# Antibody mutations against ribosome-binding factor A

Target, ribosome-binding factor A from a Gemmataceae bacterium: MKQHRIARVSEAIREVAAETILFELGDPRIKNVTVTKAEVSGDLQKAKIYVSVMGTQKEQDLCMHGLKHSAGYLQSKLATRLQTRFTPTVTFIRDDGVKKSIEISRIINEALAQSRPDAQPSSAEGTADEAPVEG

Starting Fv, with heavy (HC) and light (LC) chains each numbered sequentially: VH: QVQLQQPGTELVNPGASLKMSCKTSGYNPSIPYMHWVKQTPGQGLEWIGAIFPRDGFTSYSQKFKGKATLTTDTSSSTAYMQLSSLTSEDSAVYYCARNSHALIGYWGQGTSVTVSS VL: QIVLTQSPSSLAVSVGEKVTLSCKSSQSLSDSSGKKNGLAWYQQKSGRSPKLLLHWASTRASGVPDRFTGSGSGTDFTLTISSVKAEDLAVYYCQQYYSIVYTFGGGTKLEIK

The predicted pose of the binder on its target:
């Protein structure tokens, strides 16, 4: 099935990216990186590689610039490893922090709109808790 | 074969500025960092700084901030280092060097700079 | 900036001897994984440009003979030449690229008796 092939190729891309970043890239801007997932297009011509980067905002920005510089090298590694007719064009996507905060806020708002309030400060005693939020 | 071409010697007056060149040949211009390294007799190698031509990112050793300025001209595959306010302490051999993709693997032959006393 | 301290500053050995050169860093050169050490070794012969020997602490560059090996992690690194040849007369430098501000060690001069 085409979806099974895409899933296999996506996991292979994630593995190659993680190994390449860990063992082969020498740009000092690239450090403290975790590859969290990869997505490949249905025609296998484009790949998004999601990374979590630790550090200050400046350090994270430098890391993303370094990864951008290294995309061509990673593409050559993918060409060797995947042995497909096309080598995917690689884009790195930062996958942390702000996205997580926005999604948590959305989940809280949805839970409050759908649920019975568990902690309603309607009485003088003030039952303390807000409804929880899925993240 | 990747080659880095530098001028062989420069004789300059104290207080002047010097802009030296490093031209890359024999390599496709997916060119990583250009590094600059100073070597004086008896003091080994000192890293001055590096420039990444694609985004203009620079990093300098603290000692050389305000002394060295790195620039590039990607159309000619040439990097430049300008040294300002030259003194006899700036007399040295200056190497340019490039990363392959991991770290510095290609070195120029060096420019010998003599600041006349 | 990260300080690299090399020892000894010089030594003289006979052909065929094993030599061990030390490089110590003022801070760890390992990334958060613990597997990636941003440390390289260079050989410089008199009148020549430096030549890369090892990177990632222990990986030989292309064309470097097997007698050159690197080891260590964190702050303590070693270059070993298992059986010295006359052509190994040189100064050996360690260099860190863990930081975006690179630094070199002071060098170890290897002489052949």
């Amino acid at each position: 099935m085409k979806q099974h092939r895409i899933a296999r190729v996506s996991e292979a891309i994630r593995e190659v990216a993680a190994e390449t970043i860990l063992f082969e890239l020498g740009d000092p801007r690239i450090k403290n990186v975790t590859v969290t997932k990869a997505e490949v297009s249905g025609d296998l011509q484009k790949a998004k590689i999601y990374v979590s980067v630790m550090g200050t905002q400046k350090e994270q920005d430098l890391c993303m610039h370094g990864l951008k510089h290294s995309a061509g090298y990673l593409q050559s590694k993918l060409a060797t490893r995947l042995q497909t007719r096309f080598t995917p064009t690689v884009t790195f996507i930062r996958d942390d922090g702000v996205k997580k905060s926005i999604e948590i806020s959305r989940i809280i708002n949805e839970a409050l709109a759908q649920s019975r309030p568990d902690a309603q400060p309607s009485s003088a005693e003030g039952t303390a808790d807000e409804a929880p939020v899925e993240g | 074969q990747v080659q880095l071409q530098q001028p062989g010697t420069e004789l300059v007056n104290p207080g002047a500025s010097l802009k030296m060149s490093c031209k890359t040949s024999g390599y496709n211009p997916s060119i990583p960092y250009m590094h600059w390294v100073k070597q004086t007799p008896g003091q080994g190698l000192e890293w001055i700084g590096a420039i990444f031509p694609r985004d203009g990112f620079t990093s300098y050793s603290q000692k050389f901030k305000g002394k060295a300025t790195l620039t590039t001209d990607t159309s000619s595959s040439t990097a430049y280092m300008q040294l300002s306010s030259l003194t006899s302490e700036d007399s040295a051999v200056y190497y340019c060097a490039r990363n392959s993709h991991a770290l510095i693997g290609y070195w120029g032959q060096g420019t010998s700079v003599t600041v006349s006393s | 900036q990260i300080v690299l301290t090399q020892s000894p500053s010089s030594l003289a050995v006979s052909v065929g001897e094993k030599v061990t050169l030390s490089c110590k860093s003022s801070q760890s050169l390992s990334d958060s994984s613990g597997k990636k050490n941003g440390l390289a070794w260079y050989q410089q012969k008199s009148g020549r440009s430096p030549k890369l020997l090892l990177h990632w602490a222990s990986t030989r560059a292309s064309g470097v003979p097997d007698r050159f090996t690197g080891s260590g992690s964190g702050t303590d690194f070693t270059l070993t030449i298992s059986s010295v040849k006359a052509e190994d007369l040189a100064v050996y430098y360690c260099q860190q690229y863990y930081s975006i501000v690179y630094t070199f060690g002071g060098g170890t001069k290897l002489e052949i008796k």

All structures and binding effects here are computed predictions, and experiments might disagree.

## The heavy- and light-chain loops

Q: Does HC Tyr33→Asp + HC Asp55→His improve predicted binding over the starting design, our first reference?

A: No, a regression is predicted. CDR-H1 trades an aromatic ring for an acid, while CDR-H2 loses an acid. Neither antibody can be placed reliably on the target, so contacts cannot explain the result.

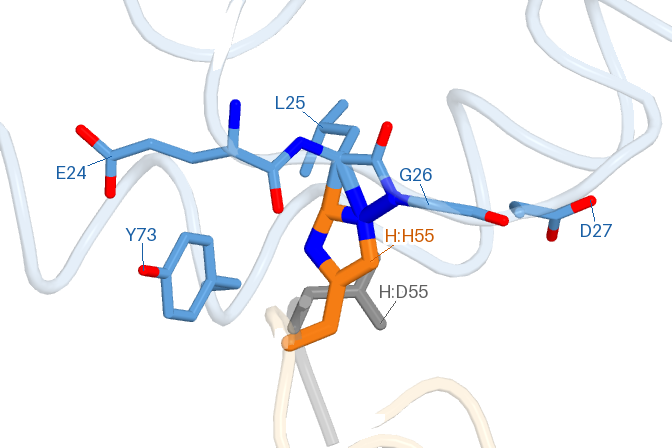
HC Asp55→His near target Glu24, Asp27 and Tyr73, with the old binder overlaid on the new pose (old side chain gray, new orange, target blue). Here and below, any dashes link polar atoms that lie close in one sampled model; the text goes by what most predictions agree on, which may be fewer bonds.

Q: Would HC Tyr33→Asn + LC Asp31→Phe outcompete the reference?

A: No, it is expected to lose. CDR-H1 again gives up its ring, and CDR-L1 swaps a charge for a hydrophobic group. Placement remains uncertain, and neither mutation can be blamed individually.

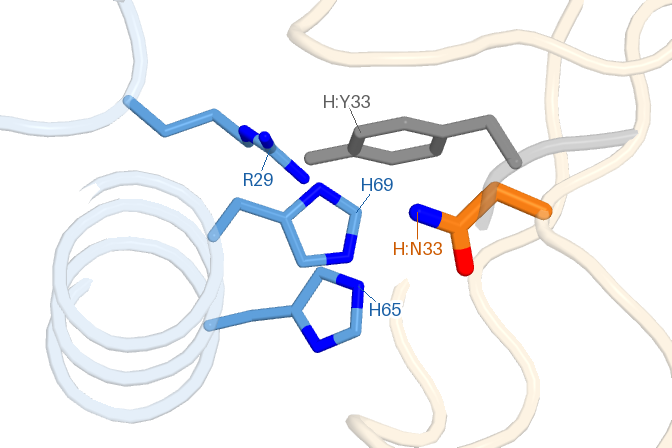
HC Tyr33→Asn, overlaid near target Arg29, His65 and His69.

Q: How would LC Lys35→Thr + LC Tyr97→Leu change the interaction?

A: It is predicted to weaken it. CDR-L1 loses a positive charge and CDR-L3 an aromatic side chain, but no dependable structure shows why that matters. The starting design remains the reference.

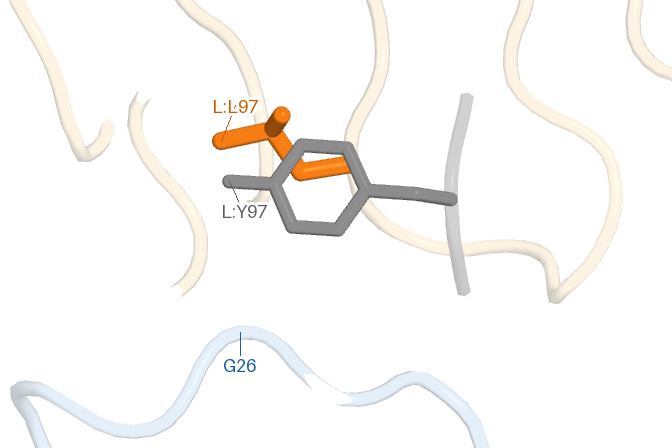
LC Tyr97→Leu near target Gly26.

Q: If I introduce HC His101→Arg, does predicted binding go down?

A: No, it goes up in the model, and this mutant becomes the reference. The antibody now has a credible placement, with this CDR-H3 arginine grazing target Glu24, Gly26 and Tyr73. A long, positive side chain may suit the nearby acid, though such light contacts are thin evidence.

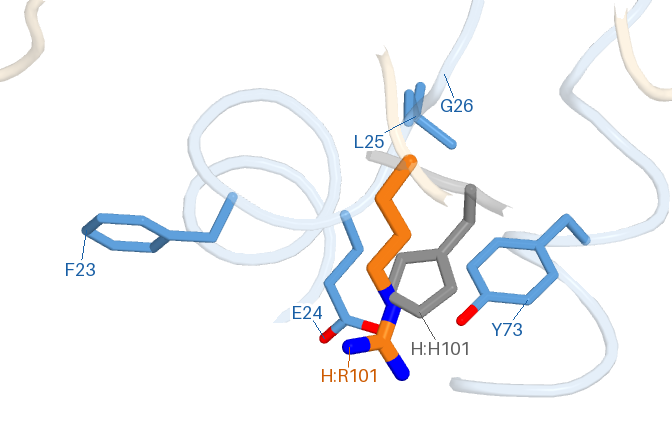
HC His101→Arg, overlaid near target Phe23, Glu24, Gly26 and Tyr73.

## Around target Pro28 and His69

Q: Is HC Phe52→Trp + LC Lys36→Arg a stronger binder than the reference?

A: No, the two are predicted to be equivalent, so neither mutation is kept. In CDR-H2, the phenylalanine rests against target His69, whereas tryptophan lies against target Pro28 and Arg29. In CDR-L1, arginine retains lysine's contact with target Leu22 and adds a hydrogen bond to its backbone. Together these changes bring no evident benefit.

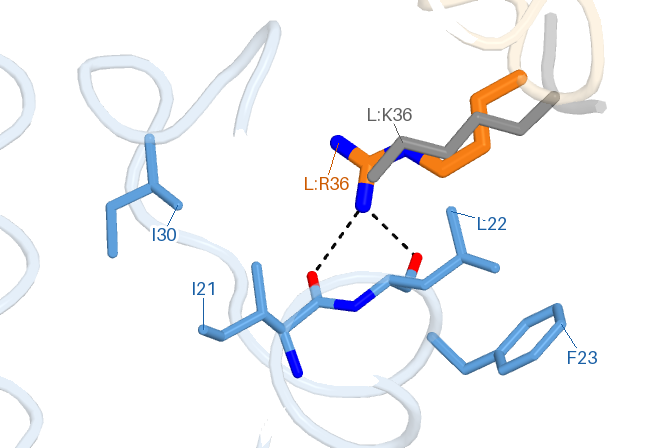
LC Lys36→Arg near target Leu22 and Phe23.

Q: Does HC Phe52→Asn + HC Arg54→Gly represent an improvement?

A: Yes, an improvement is predicted, and both CDR-H2 mutations carry forward. Asparagine gives up the ring's packing against target His69 and only brushes target Asp27, Arg29 and His69. HC position 54 stays at the fringe of that histidine, and HC Asp55 loses its hydrogen bond to it. These losses do not explain the gain. Less bulk, or less positive charge near target Arg29, might help the loop settle.

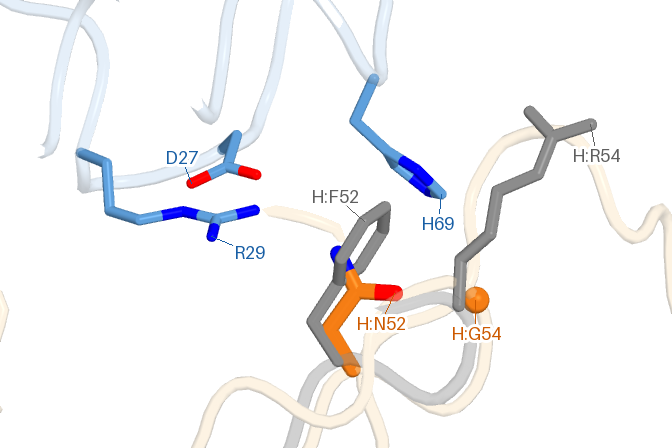
HC Phe52→Asn + HC Arg54→Gly near target Asp27, Arg29 and His69.

Q: Would HC Tyr33→Trp outcompete the reference?

A: Plausibly not; they are modelled as evenly matched, and tyrosine stays. This CDR-H1 tyrosine lies against target Asp27 and Pro28 and hydrogen-bonds to the aspartate. Tryptophan loses the bond but extends the packing to target Arg29, perhaps an even trade.

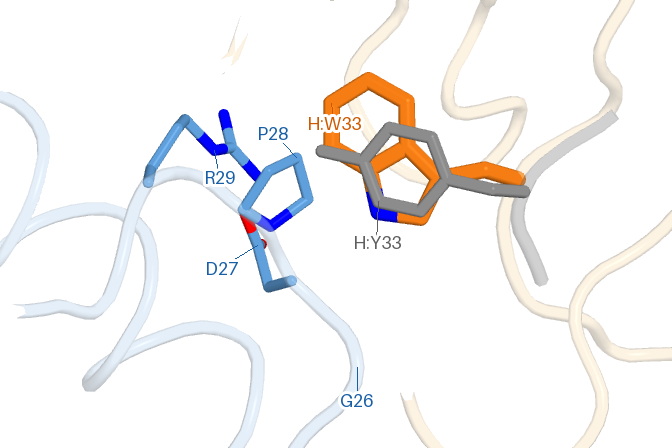
HC Tyr33→Trp, overlaid near target Asp27, Pro28 and Arg29.

## Along target Leu22 to Val33, and out to Tyr73

Q: How would LC Ser33→Ala + LC Gly38→Lys change the interaction?

A: It is predicted to strengthen it, and both CDR-L1 mutations join the reference. Serine hardly reaches target Leu22, whereas alanine nestles against target Asn32 and Val33. Lysine skims target Ile30 and Lys31, where glycine has no lasting contact. The antibody shifts, bringing LC Trp56 against target Phe23, while LC Ser32 and LC Lys36 stop packing against target Asn32 and Leu22, respectively. Better nonpolar contact may contribute, but the credit belongs to the pair.

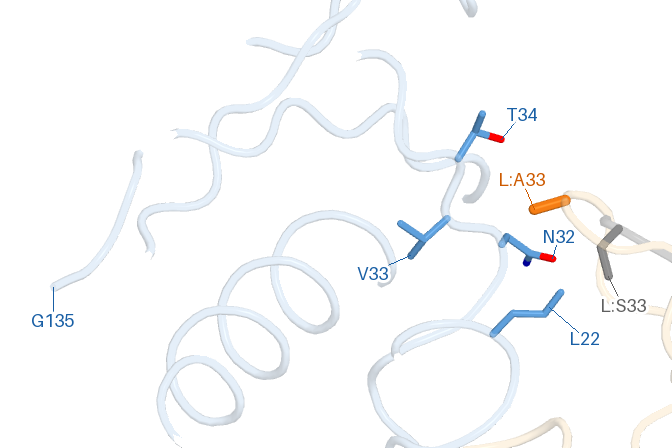
LC Ser33→Ala near target Leu22, Asn32 and Val33.

Q: If I introduce HC Ile31→Leu, does predicted binding go down?

A: No, it is expected to hold steady, and the reference is unchanged. The CDR-H1 isoleucine only grazes target Tyr73, and leucine makes no persistent contact. Rebranching a side chain at the rim probably matters little.

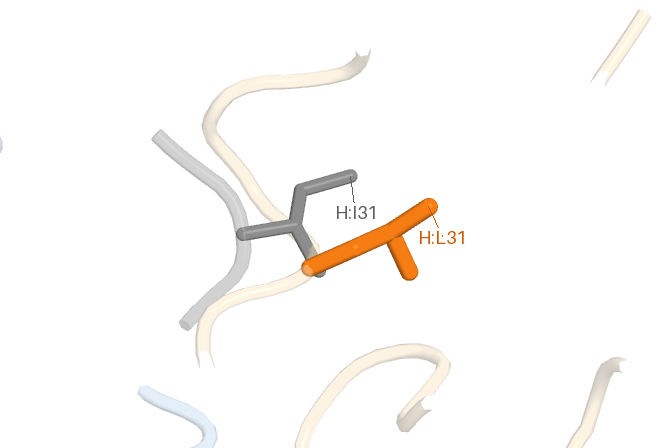
HC Ile31→Leu in overlay, with no target residue close enough to draw.

Q: Is HC Ala102→Glu + LC Ile100→Val a stronger binder than the reference?

A: Yes, it is computed to be stronger, and both mutations are kept. In CDR-H3, alanine's faint contacts along target Phe23 to Gly26 give way to glutamate packing against that glycine, whose lack of a side chain may leave room for it. In CDR-L3, the smaller valine preserves isoleucine's contacts with target Pro28 and Arg29. The antibody also moves, and HC Ser30 loses its packing against target Tyr73, so the source of the gain is uncertain.

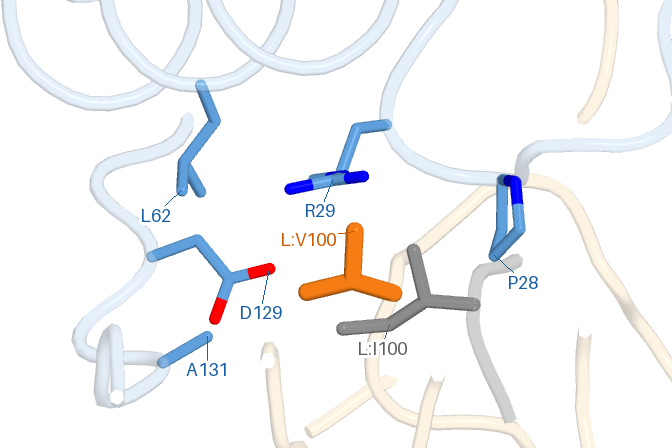
LC Ile100→Val near target Pro28, Arg29 and Leu62.

## The CDR-L1 and CDR-H1 contacts

Q: Does LC Lys38→Gln represent an improvement?

A: No, a regression is predicted, so lysine stays. Lysine lightly touches target Ile30 and Lys31, and glutamine only the latter. The larger changes lie elsewhere: as the antibody shifts, LC Asp31 and LC Tyr98 lose hydrogen bonds to target Asn32, and the tyrosine stops packing against target Lys31. Lysine may therefore act indirectly by positioning its neighbours.

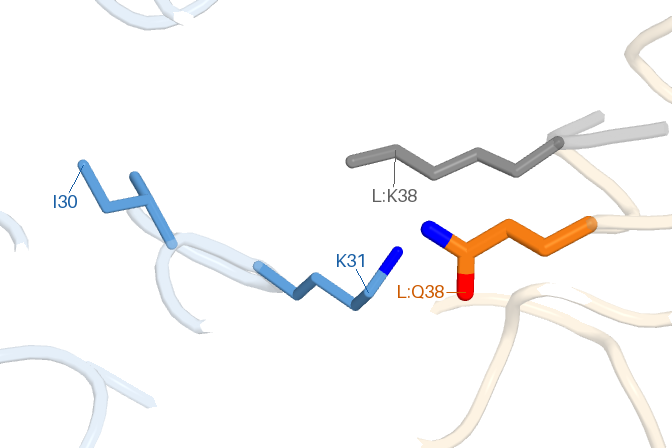
LC Lys38→Gln near target Ile30 and Lys31.

Q: Would LC Gly34→Asn outcompete the reference?

A: Yes, the prediction is that it plausibly would, and it becomes the reference. Glycine scarcely meets target Leu22, while asparagine has a side chain to lay against it. With an accompanying shift, LC Ser32 regains its packing against target Asn32, suggesting a snugger CDR-L1.

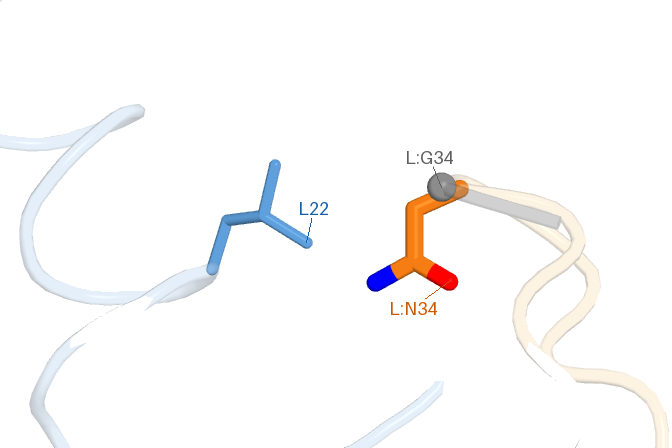
LC Gly34→Asn beside target Leu22.

Q: How would HC Tyr33→Trp change the interaction in this newer reference?

A: It likely wouldn't change it, according to the model, and tyrosine stays. Tyrosine now hydrogen-bonds to target Asp27 and Arg29. Tryptophan forfeits those bonds but packs along target Asp27 to Arg29, while HC Asp55 gains a hydrogen bond to target His65. Gains and losses again appear to cancel.

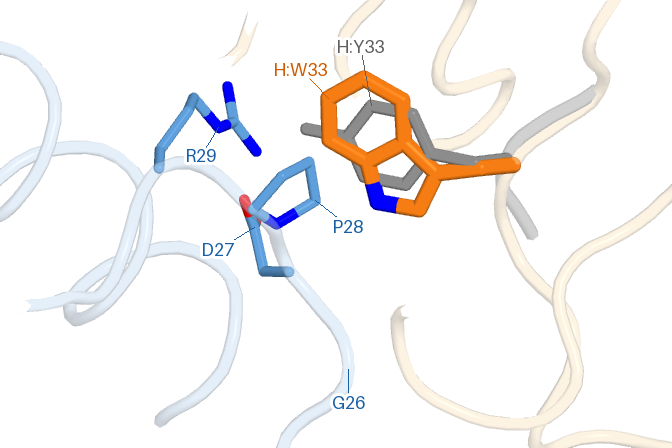
HC Tyr33→Trp, overlaid beside target Gly26 to Arg29.

Q: If I introduce LC Asp31→Tyr + LC Ser32→Ala, does predicted binding go down?

A: Yes, it is predicted to drop sharply, and the mutant is discarded. The aspartate hydrogen-bonds to the backbone of target Asn32, and the serine both bonds to and packs against that residue. Tyrosine instead leans on target Leu22 and Lys31, while alanine has no stable contact. In the shifted complex, LC Ala33 loses its packing against target Asn32 and Val33, as does LC Trp56 against target Phe23. New contact between HC Asn52 and target His69 does not compensate. The small polar pair probably anchors CDR-L1.

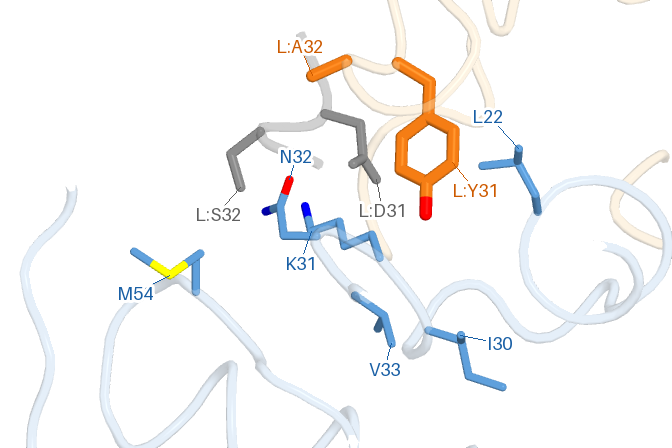
LC Asp31→Tyr + LC Ser32→Ala near target Leu22, Lys31, Asn32 and Val33.

## What the target wants

The best design, predicted to bind far better than the start, carries HC Phe52→Asn + HC Arg54→Gly + HC His101→Arg + HC Ala102→Glu + LC Ser33→Ala + LC Gly34→Asn + LC Gly38→Lys + LC Ile100→Val.

Its sequence: VH: QVQLQQPGTELVNPGASLKMSCKTSGYNPSIPYMHWVKQTPGQGLEWIGAINPGDGFTSYSQKFKGKATLTTDTSSSTAYMQLSSLTSEDSAVYYCARNSRELIGYWGQGTSVTVSS VL: QIVLTQSPSSLAVSVGEKVTLSCKSSQSLSDSANKKNKLAWYQQKSGRSPKLLLHWASTRASGVPDRFTGSGSGTDFTLTISSVKAEDLAVYYCQQYYSVVYTFGGGTKLEIK

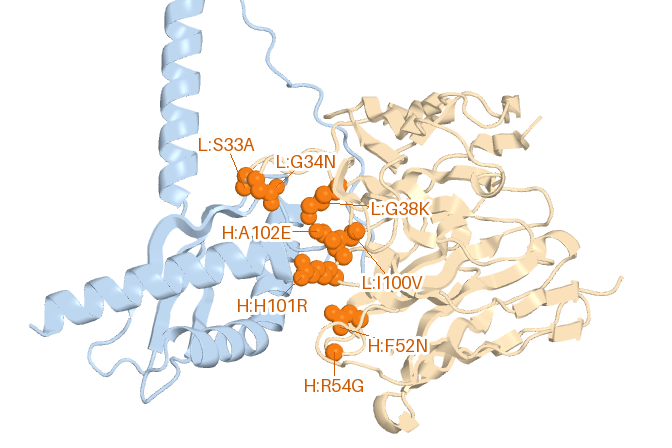
The final complex, with the target pale blue, the binder pale orange and mutated side chains as orange spheres.

The predictions favor gripping target Leu22 to Val33 with both chains. Target Asn32 takes hydrogen bonds from LC Asp31, Ser32 and Tyr98, with small LC Ala33 alongside and LC Lys38 apparently in support. Target Leu22 accommodates LC Asn34. Target Phe23 suits aromatic LC Trp56 and long HC Arg101, which also bonds to its backbone.

Target Gly26 takes a backbone hydrogen bond from HC Asn99 and packing from HC Glu102. Around target Pro28 and Arg29, the favored design offers aromatic or nonpolar surfaces (HC Tyr33, HC Phe57, LC Val100 and LC Tyr102), plus a salt bridge from HC Asp55 to the arginine.

The predictions argue against replacing LC Asp31 and Ser32 together with bulky and nonpolar residues, or swapping LC Lys38 for glutamine. They show no advantage in enlarging HC Tyr33 to tryptophan.